A phenylalanine juts from a helix of the target, a polyhydroxyalkanoic acid system family protein, and meets two helices of the starting design, a three-helix minibinder of 68 residues. Everything said here about structure and binding comes from computational prediction, with nothing measured.

Target sequence: MPKIELQHRTSLLASQIKERAENLIQGAEKDFKGIITEVQQHWEGNTLFFSFKAMGFSVSGEATAEDYLVVVKAKLPFAAVIFKGKIEAIFKEKAQELFP

Starting binder: DERKRRIAERLRRLAERLSRIADRSIREGRSSPDDAREVVAAVVVITVIAVILGDPEGLLDFLEDIAD

Predicted structure:
Amino acid sequence: MPKIELQHRTSLLASQIKERAENLIQGAEKDFKGIITEVQQHWEGNTLFFSFKAMGFSVSGEATAEDYLVVVKAKLPFAAVIFKGKIEAIFKEKAQELFP
Amino acid sequence: DERKRRIAERLRRLAERLSRIADRSIREGRSSPDDAREVVAAVVVITVIAVILGDPEGLLDFLEDIAD
Repeated sequence: MPKIELQHRTSLLASQIKERAENLIQGAEKDFKGIITEVQQHWEGNTLFFSFKAMGFSVSGEATAEDYLVVVKAKLPFAAVIFKGKIEAIFKEKAQELFP
Repeated sequence: DERKRRIAERLRRLAERLSRIADRSIREGRSSPDDAREVVAAVVVITVIAVILGDPEGLLDFLEDIAD
């Protein structure tokens, strides 16, 4: 499965990034119950390994929190590569809101 | 939240329409079952990522237009 890597610079420290990342995934599962299911996540150091199902389709990835930097790597269905530019645009716009 | 429920309903309808388009493409010999399934998965996954990031509506509008 193809991997997409996204980076965002932020004013937050790694600890602040970690807290917000956890809240985001928990909030999304709660807000979209039945659509986002089987959420699993665990930390290894500053990297959050996550997986979930989106309407039965598997998504997995890693979010690394460093001081002033968020790096996300996600494994997506191969055809998702045709939407890479759109994914990057959405991430760029919303990452500033989520990790200011 | 009503906005989030409307988005969820749109996503379910979009996934259903894409599945029907994929089934038709397979029946007409334009796609293999594996390829058609991969495209549906990619669209659903991308849309859910946009939902998680909090602004899926532009993507949903675009995809719904294509699925028509």

That residue is the target's Phe83. The binder's second helix runs along a largely nonpolar surface, from the target's loop at Pro77 past Phe57 to Leu24. The first helix lies against the target's Phe32, Ile35 and Met55, and the third against Phe83 and Lys86. All mutations are in the binder, and each mutant is compared with the reference, the best design so far.

The first mutant has leucine in place of Ile7, glycine in place of Ala8, and isoleucine in place of both Leu11 and Leu63. It performs about as well as the starting design in silico. The first helix now only grazes the target's Phe32, Ile35 and Met55, and position 63 leaves Phe83. The lighter contacts do not explain the even result, and the reference stays.

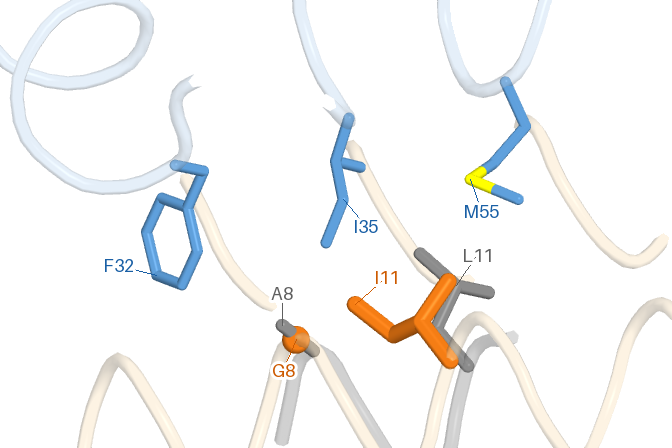
Isoleucine in place of Leu11 and glycine in place of Ala8 near the target's Phe32, Ile35 and Met55, with old side chains gray, new ones orange and target residues blue. Only one of the repeated predictions is pictured each time, with dashes for its possible hydrogen bonds; the text counts only contacts that most of the models share.

Tyrosine in place of Arg12, with methionine in place of Leu59, is predicted to improve binding greatly. Arg12 rested on the target's Met55, and the tyrosine covers Ile35 too. Met59 keeps the contact with the target's Lys86 and extends to Ile90, while the binder's Phe62 settles against Phe83 and Lys86. An aromatic ring and a flexible nonpolar chain plausibly bury more hydrophobic surface, though their shares cannot be separated. This mutant becomes the reference.

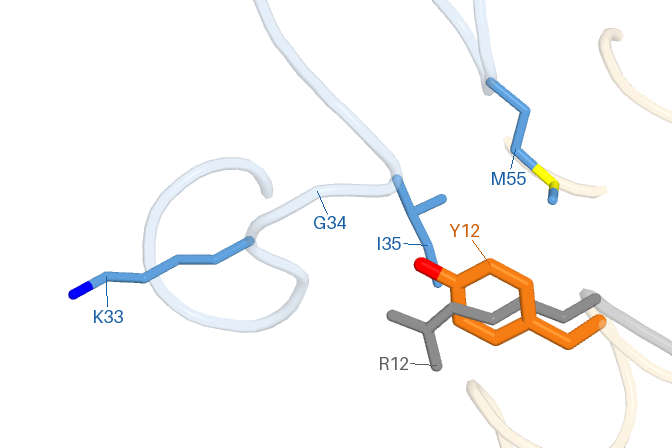
Tyrosine in place of Arg12 beside the target's Lys33, Gly34, Ile35 and Met55.

A mutant with methionine in place of both Arg37 and Ala42, leucine in place of Val45 and asparagine in place of Met59 underperforms badly in silico. No reliable complex is predicted, so only the old contacts offer clues. Ala42 sat against the target's Ala79 and Ala80, and Val45 against Val59 and Pro77, where larger side chains may not fit. Asparagine also puts a polar group where methionine met the target's Ile90. None of these mutations is kept.

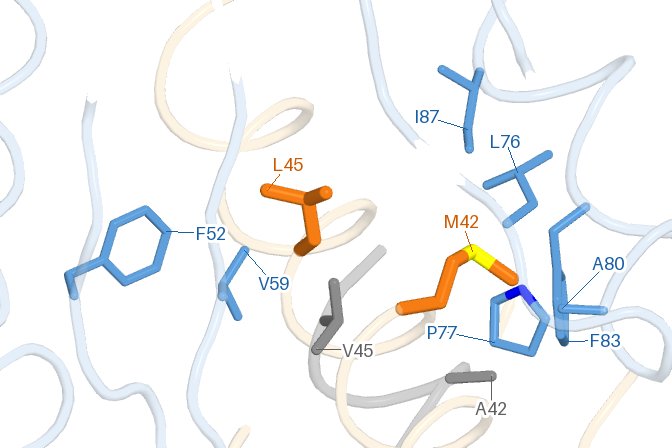
Leucine in place of Val45 and methionine in place of Ala42 among the target's Val59, Leu76, Pro77, Ala80 and Phe83.

Tryptophan in place of Ala42, by itself, is computed to be strongly unfavorable. Again the binder finds no dependable placement. Alanine facing the target's Ala79 and Ala80 implies that the two backbones come close, probably too close for an indole ring or for the methionine tried earlier. Ala42 stays.

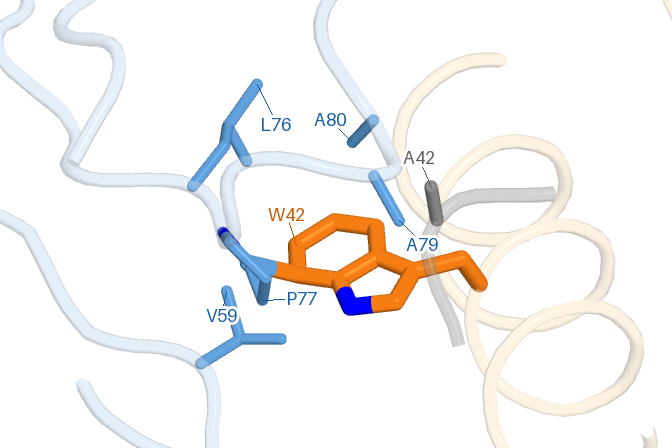
Tryptophan in place of Ala42 near the target's Leu76, Pro77, Ala79 and Ala80.

With valine in place of Tyr12 and tyrosine in place of Met59, predicted affinity falls sharply. The model yields no convincing complex. Valine may be too short to cover the target's Ile35 and Met55, and a rigid ring may fit poorly between Lys86 and Ile90. Either could be responsible, and the reference is unchanged.

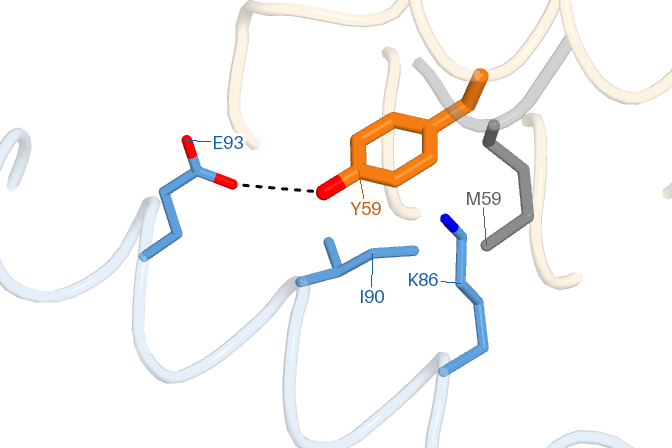
Tyrosine in place of Met59 near the target's Lys86, Ile90 and Glu93.

Aspartate in place of Glu38, together with isoleucine in place of Leu63, is expected to enhance affinity. Like the glutamate, Asp38 lies against the target's Pro77 and Phe78 and hydrogen bonds to the backbone of Phe78 and Ala79. Ile63 touches Phe83 more lightly than leucine did, and some nonpolar contacts fade elsewhere. The contacts do not account for the gain, although a shorter acid might give up less flexibility to make the same bonds. Both mutations carry forward.

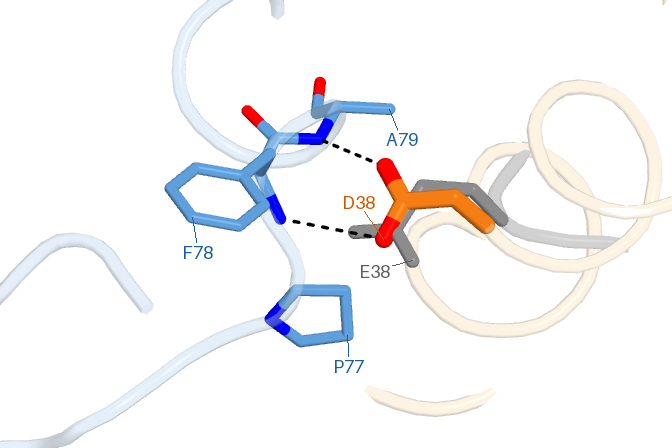
Aspartate in place of Glu38 at the target's Pro77, Phe78 and Ala79.

Alanine in place of Phe62 is predicted to impair binding severely. The ring lay against the target's Phe83 and Lys86, whereas the methyl group only brushes Lys86. This reference seems to depend on the ring to cover Phe83, and it keeps Phe62.

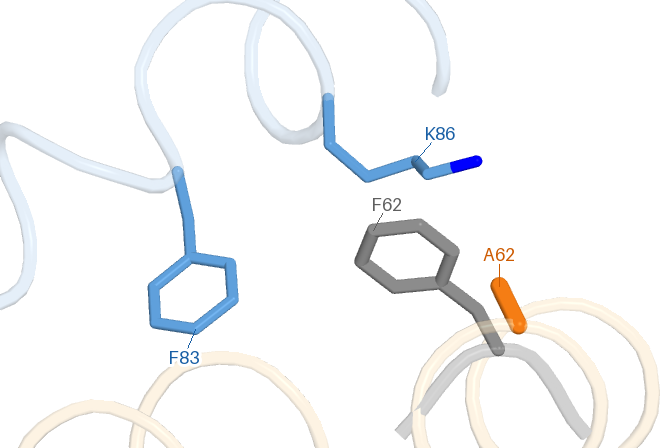
Alanine in place of Phe62 opposite the target's Phe83 and Lys86.

Glutamate in place of Phe62 underperforms the reference in silico. It forms a salt bridge with the target's Lys86 but gives up Phe83. An ion pair that competes with water apparently cannot repay the lost aromatic contact in this design, and the mutation is dropped.

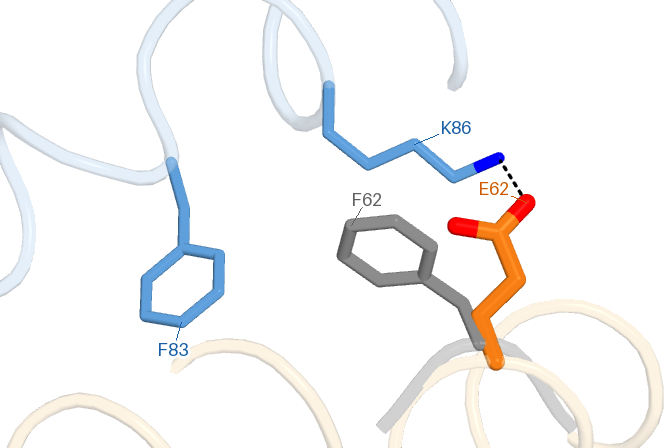
Glutamate in place of Phe62 beside the target's Phe83 and Lys86.

Isoleucine in place of Val51 is computed to be favorable. Both side chains rest on the target's Phe32, but isoleucine offers the ring an extra carbon while keeping valine's branched shape. Nearby, the binder's Leu11, Val44 and Val48 pick up the target's Met55, Ala54 and Phe52, respectively, while contacts with Ala28 and Lys94 lapse. A snugger nonpolar fit is the likely reason for the gain, and this mutant is the new reference.

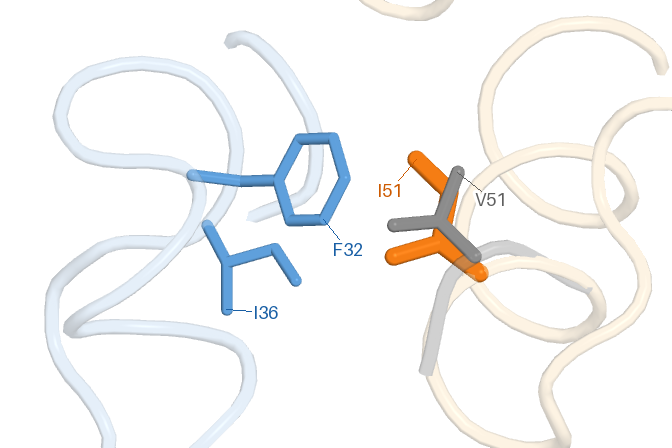
Isoleucine in place of Val51 near the target's Phe32 and Ile36.

The next mutant carries proline in place of Lys4, valine in place of Ile7, tyrosine in place of Arg37 and serine in place of Ile46. It outperforms the reference in silico. Pro4 and Val7 stay on the target's Phe32, though the salt bridge from Lys4 to the target's Asp31 is gone, and Tyr37 only skims Phe57. Ser46 keeps Phe83 but gives up Ile87, while the binder's Ala42 reaches Phe83 and its Ile49 reaches Ile87. A smaller residue at 46 may let the helix seat differently, but no single mutation can be credited. The whole set is kept.

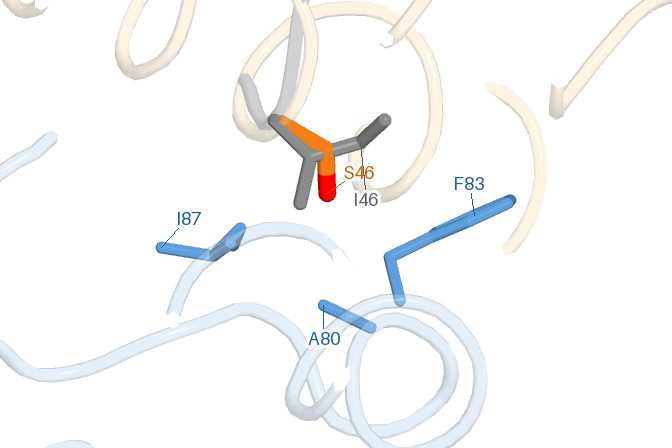
Serine in place of Ile46 near the target's Ala80, Phe83 and Ile87.

Combining tryptophan in place of Pro4, serine in place of Val45, tyrosine in place of Ile51 and alanine in place of Gly58 is expected to reduce affinity. Tyr51 adds contacts with the target's Ala28 and Asp31, including a hydrogen bond to the latter, and Ala58 reaches Ile90. However, Trp4 only grazes Phe32, and Ser45 loosens the hold that valine had on the target's Val59 and Pro77. The losses may outweigh the additions, and the reference stands.

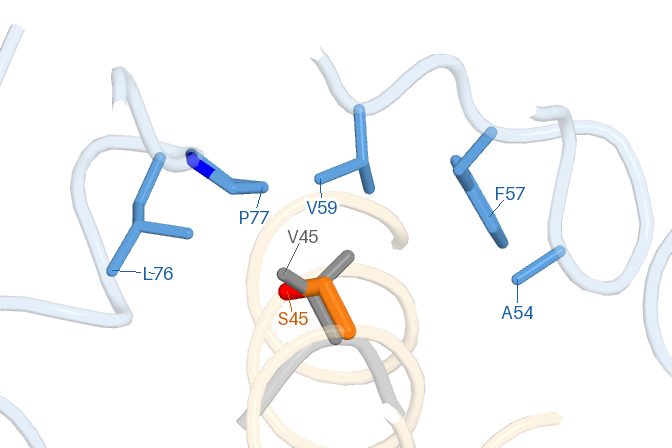
Serine in place of Val45 among the target's Phe57, Val59, Leu76 and Pro77.

Leucine in place of both Ala8 and Ile51, aspartate in place of Ala41 and tyrosine in place of Phe62 together impair predicted binding markedly. Leu8 gains the target's Phe32, and Leu51 and Tyr62 keep their predecessors' partners. Asp41 brings a charge against the target's nonpolar Phe57 and Pro77, and the binder's nearby Asp38 and Val40 lose their packing against Phe78 and Phe57, respectively. That charge is a plausible cause, though it is not tested alone. The mutant is set aside.

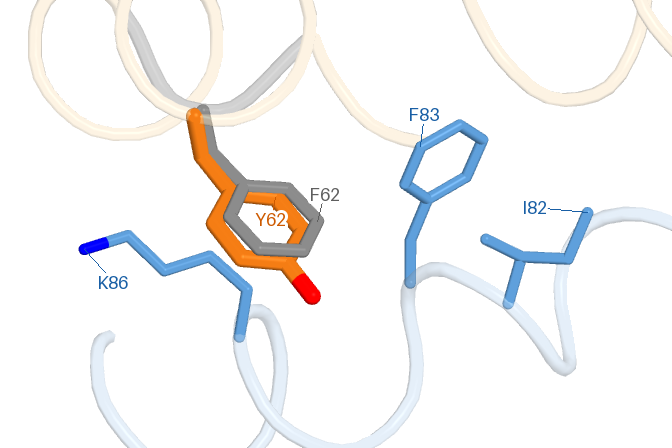
Tyrosine in place of Phe62 near the target's Ile82, Phe83 and Lys86.

Histidine in place of Ile66 leaves predicted binding essentially unchanged. Isoleucine touched the target's Phe83, and histidine makes no lasting contact. This position near the binder's end seems to contribute little, and the reference keeps Ile66.

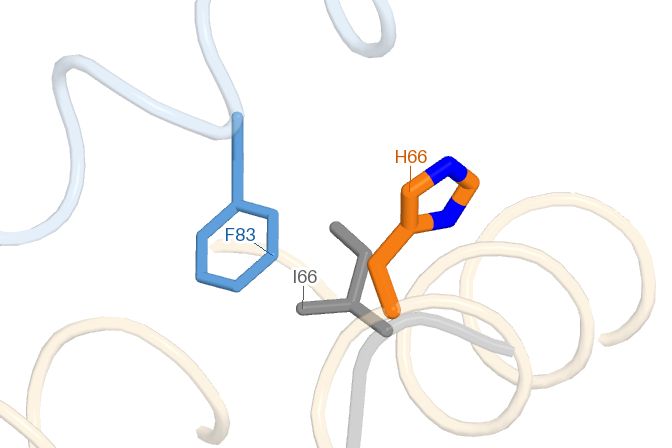
Histidine in place of Ile66 near the target's Phe83.

Arginine in place of Ser19 is computed to be neutral. Serine had no steady partner, and the longer arginine just reaches the target's Met55 and Phe57, neither of which offers an opposite charge. The binder's Asp55 also comes against the target's Ile90, to no evident benefit. The mutation is not adopted.

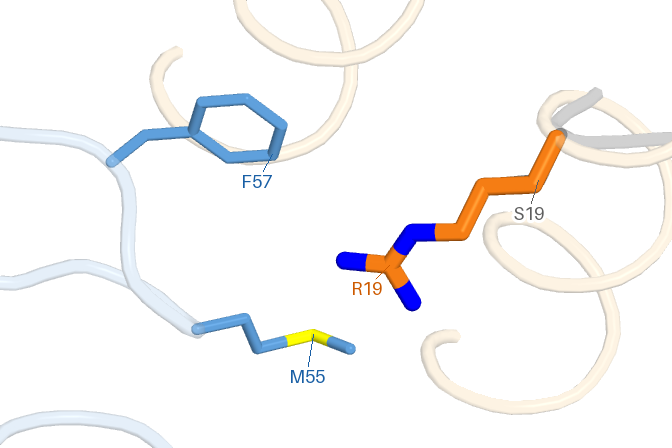
Arginine in place of Ser19 near the target's Met55 and Phe57.

A mutant with isoleucine in place of Val39, phenylalanine in place of Ala41, tryptophan in place of Val43 and tyrosine in place of Leu53 is computed to be highly unfavorable. No trustworthy binding arrangement emerges. Ala41 fitted against the target's Phe57 and Pro77, Val43 against Phe83, and Leu53 against Ile90 and Phe91. Every mutation adds bulk to the central helix, so crowding is a reasonable guess. The reference remains.

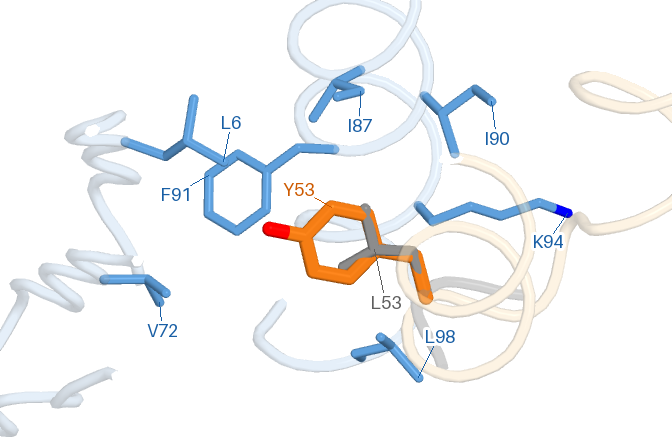
Tyrosine in place of Leu53 among the target's Ile87, Ile90, Phe91 and Lys94.

Threonine in place of Ser32, paired with alanine in place of Phe62, matches the reference in silico. Position 32 lies in a binder loop and has no regular target contact with either side chain. Ala62 retains the target's Lys86 but loses Phe83, as does the binder's Ala42. The missing ring has no clear cost here, but the mutant offers no gain and is not kept.

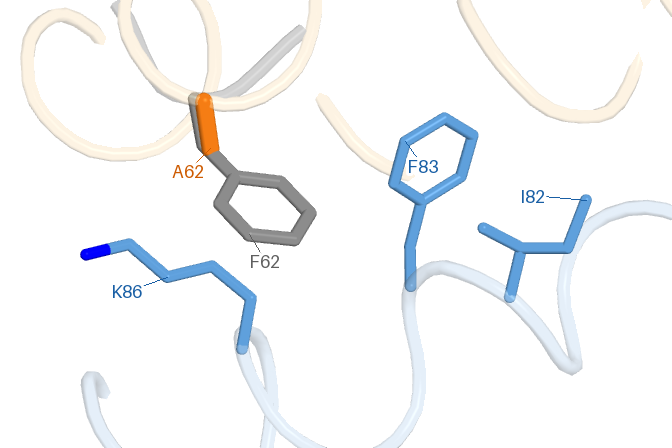
Alanine in place of Phe62 near the target's Ile82, Phe83 and Lys86.

Alanine in place of Phe62, alone on the current reference, is also expected to leave affinity about the same. Again Lys86 stays in contact and Phe83 is released, so the threonine is not needed for this tolerance. The same mutation was very costly in an earlier reference. Perhaps the mutations adopted since then seat the binder well enough to spare the ring. Phe62 is retained.

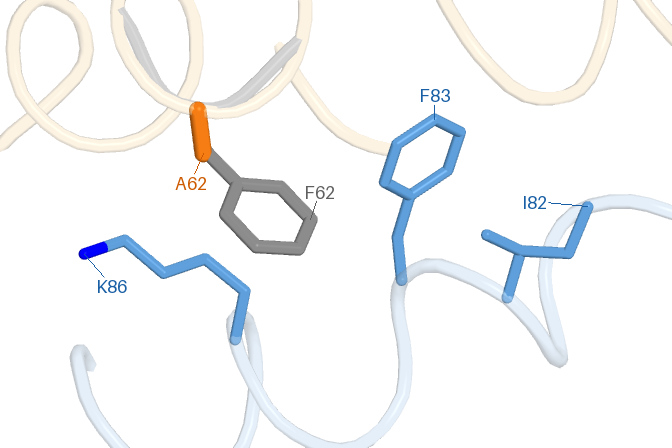
Alanine in place of Phe62 facing the target's Ile82, Phe83 and Lys86.

Tryptophan in place of Pro4 with tyrosine in place of Ile51 is predicted to impair binding. Tyr51 again touches the target's Ala28, Asp31 and Phe32 and hydrogen bonds to Asp31, while Trp4 trades Phe32 for Asp31. This pair lowers the prediction even without the earlier mutations at 45 and 58. Two large rings may be too much for this patch, despite the added hydrogen bond, and neither is kept.

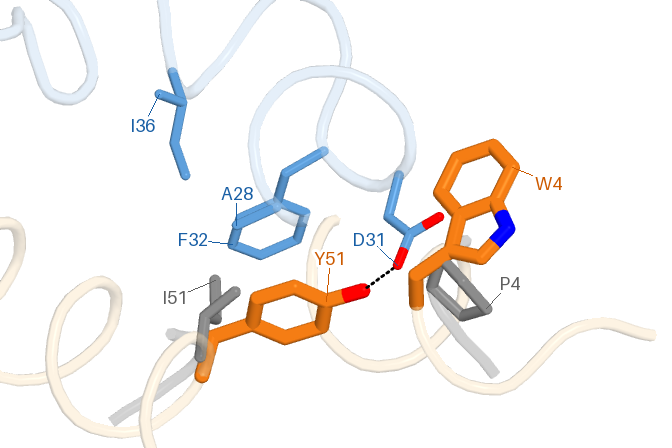
Tyrosine in place of Ile51 and tryptophan in place of Pro4 around the target's Ala28, Asp31, Phe32 and Ile36.

The best design overall is the standing reference, which far outperforms the starting binder in silico and has a confidently predicted interface. It differs from the start by Pro4, Val7, Tyr12, Tyr37, Asp38, Ser46, Ile51, Met59 and Ile63.

Final binder: DERPRRVAERLYRLAERLSRIADRSIREGRSSPDDAYDVVAAVVVSTVIAIILGDPEGMLDFIEDIAD

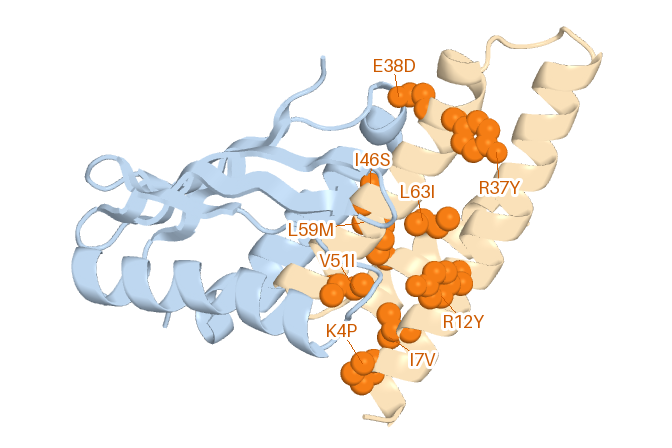
The whole final complex, with the target pale blue, the binder pale orange and the side chains that differ from the start shown as orange spheres.

For this target, the predictions favor a closely fitting, mostly nonpolar second helix. That means alanine at binder positions 41 and 42 against the target's Phe57, Pro77, Ala79 and Ala80, valines at 43, 44, 45 and 48, and larger aliphatic residues at 49, 52 and 53 toward the target's Ile87, Leu24 and Phe91. Isoleucine at 51 suits the target's Phe32, serine is accepted at 46, and a short acid at 38 bonds to the backbone of Phe78 and Ala79. On the flanks, the favored pair is tyrosine at 12, over the target's Ile35 and Met55, and methionine at 59, between Phe83 and Ile90. Phenylalanine is the safer choice at 62, although its importance depends on the rest of the design.

The predictions argue against bulk at 42 and, less certainly because the mutations came in groups, against a charge at 41, large rings along the second helix, or large rings at 4 and 51 together. New polar bonds to the target's Asp31 or Lys86 bring no predicted gain in the mutants that make them, so close nonpolar fit appears to matter most.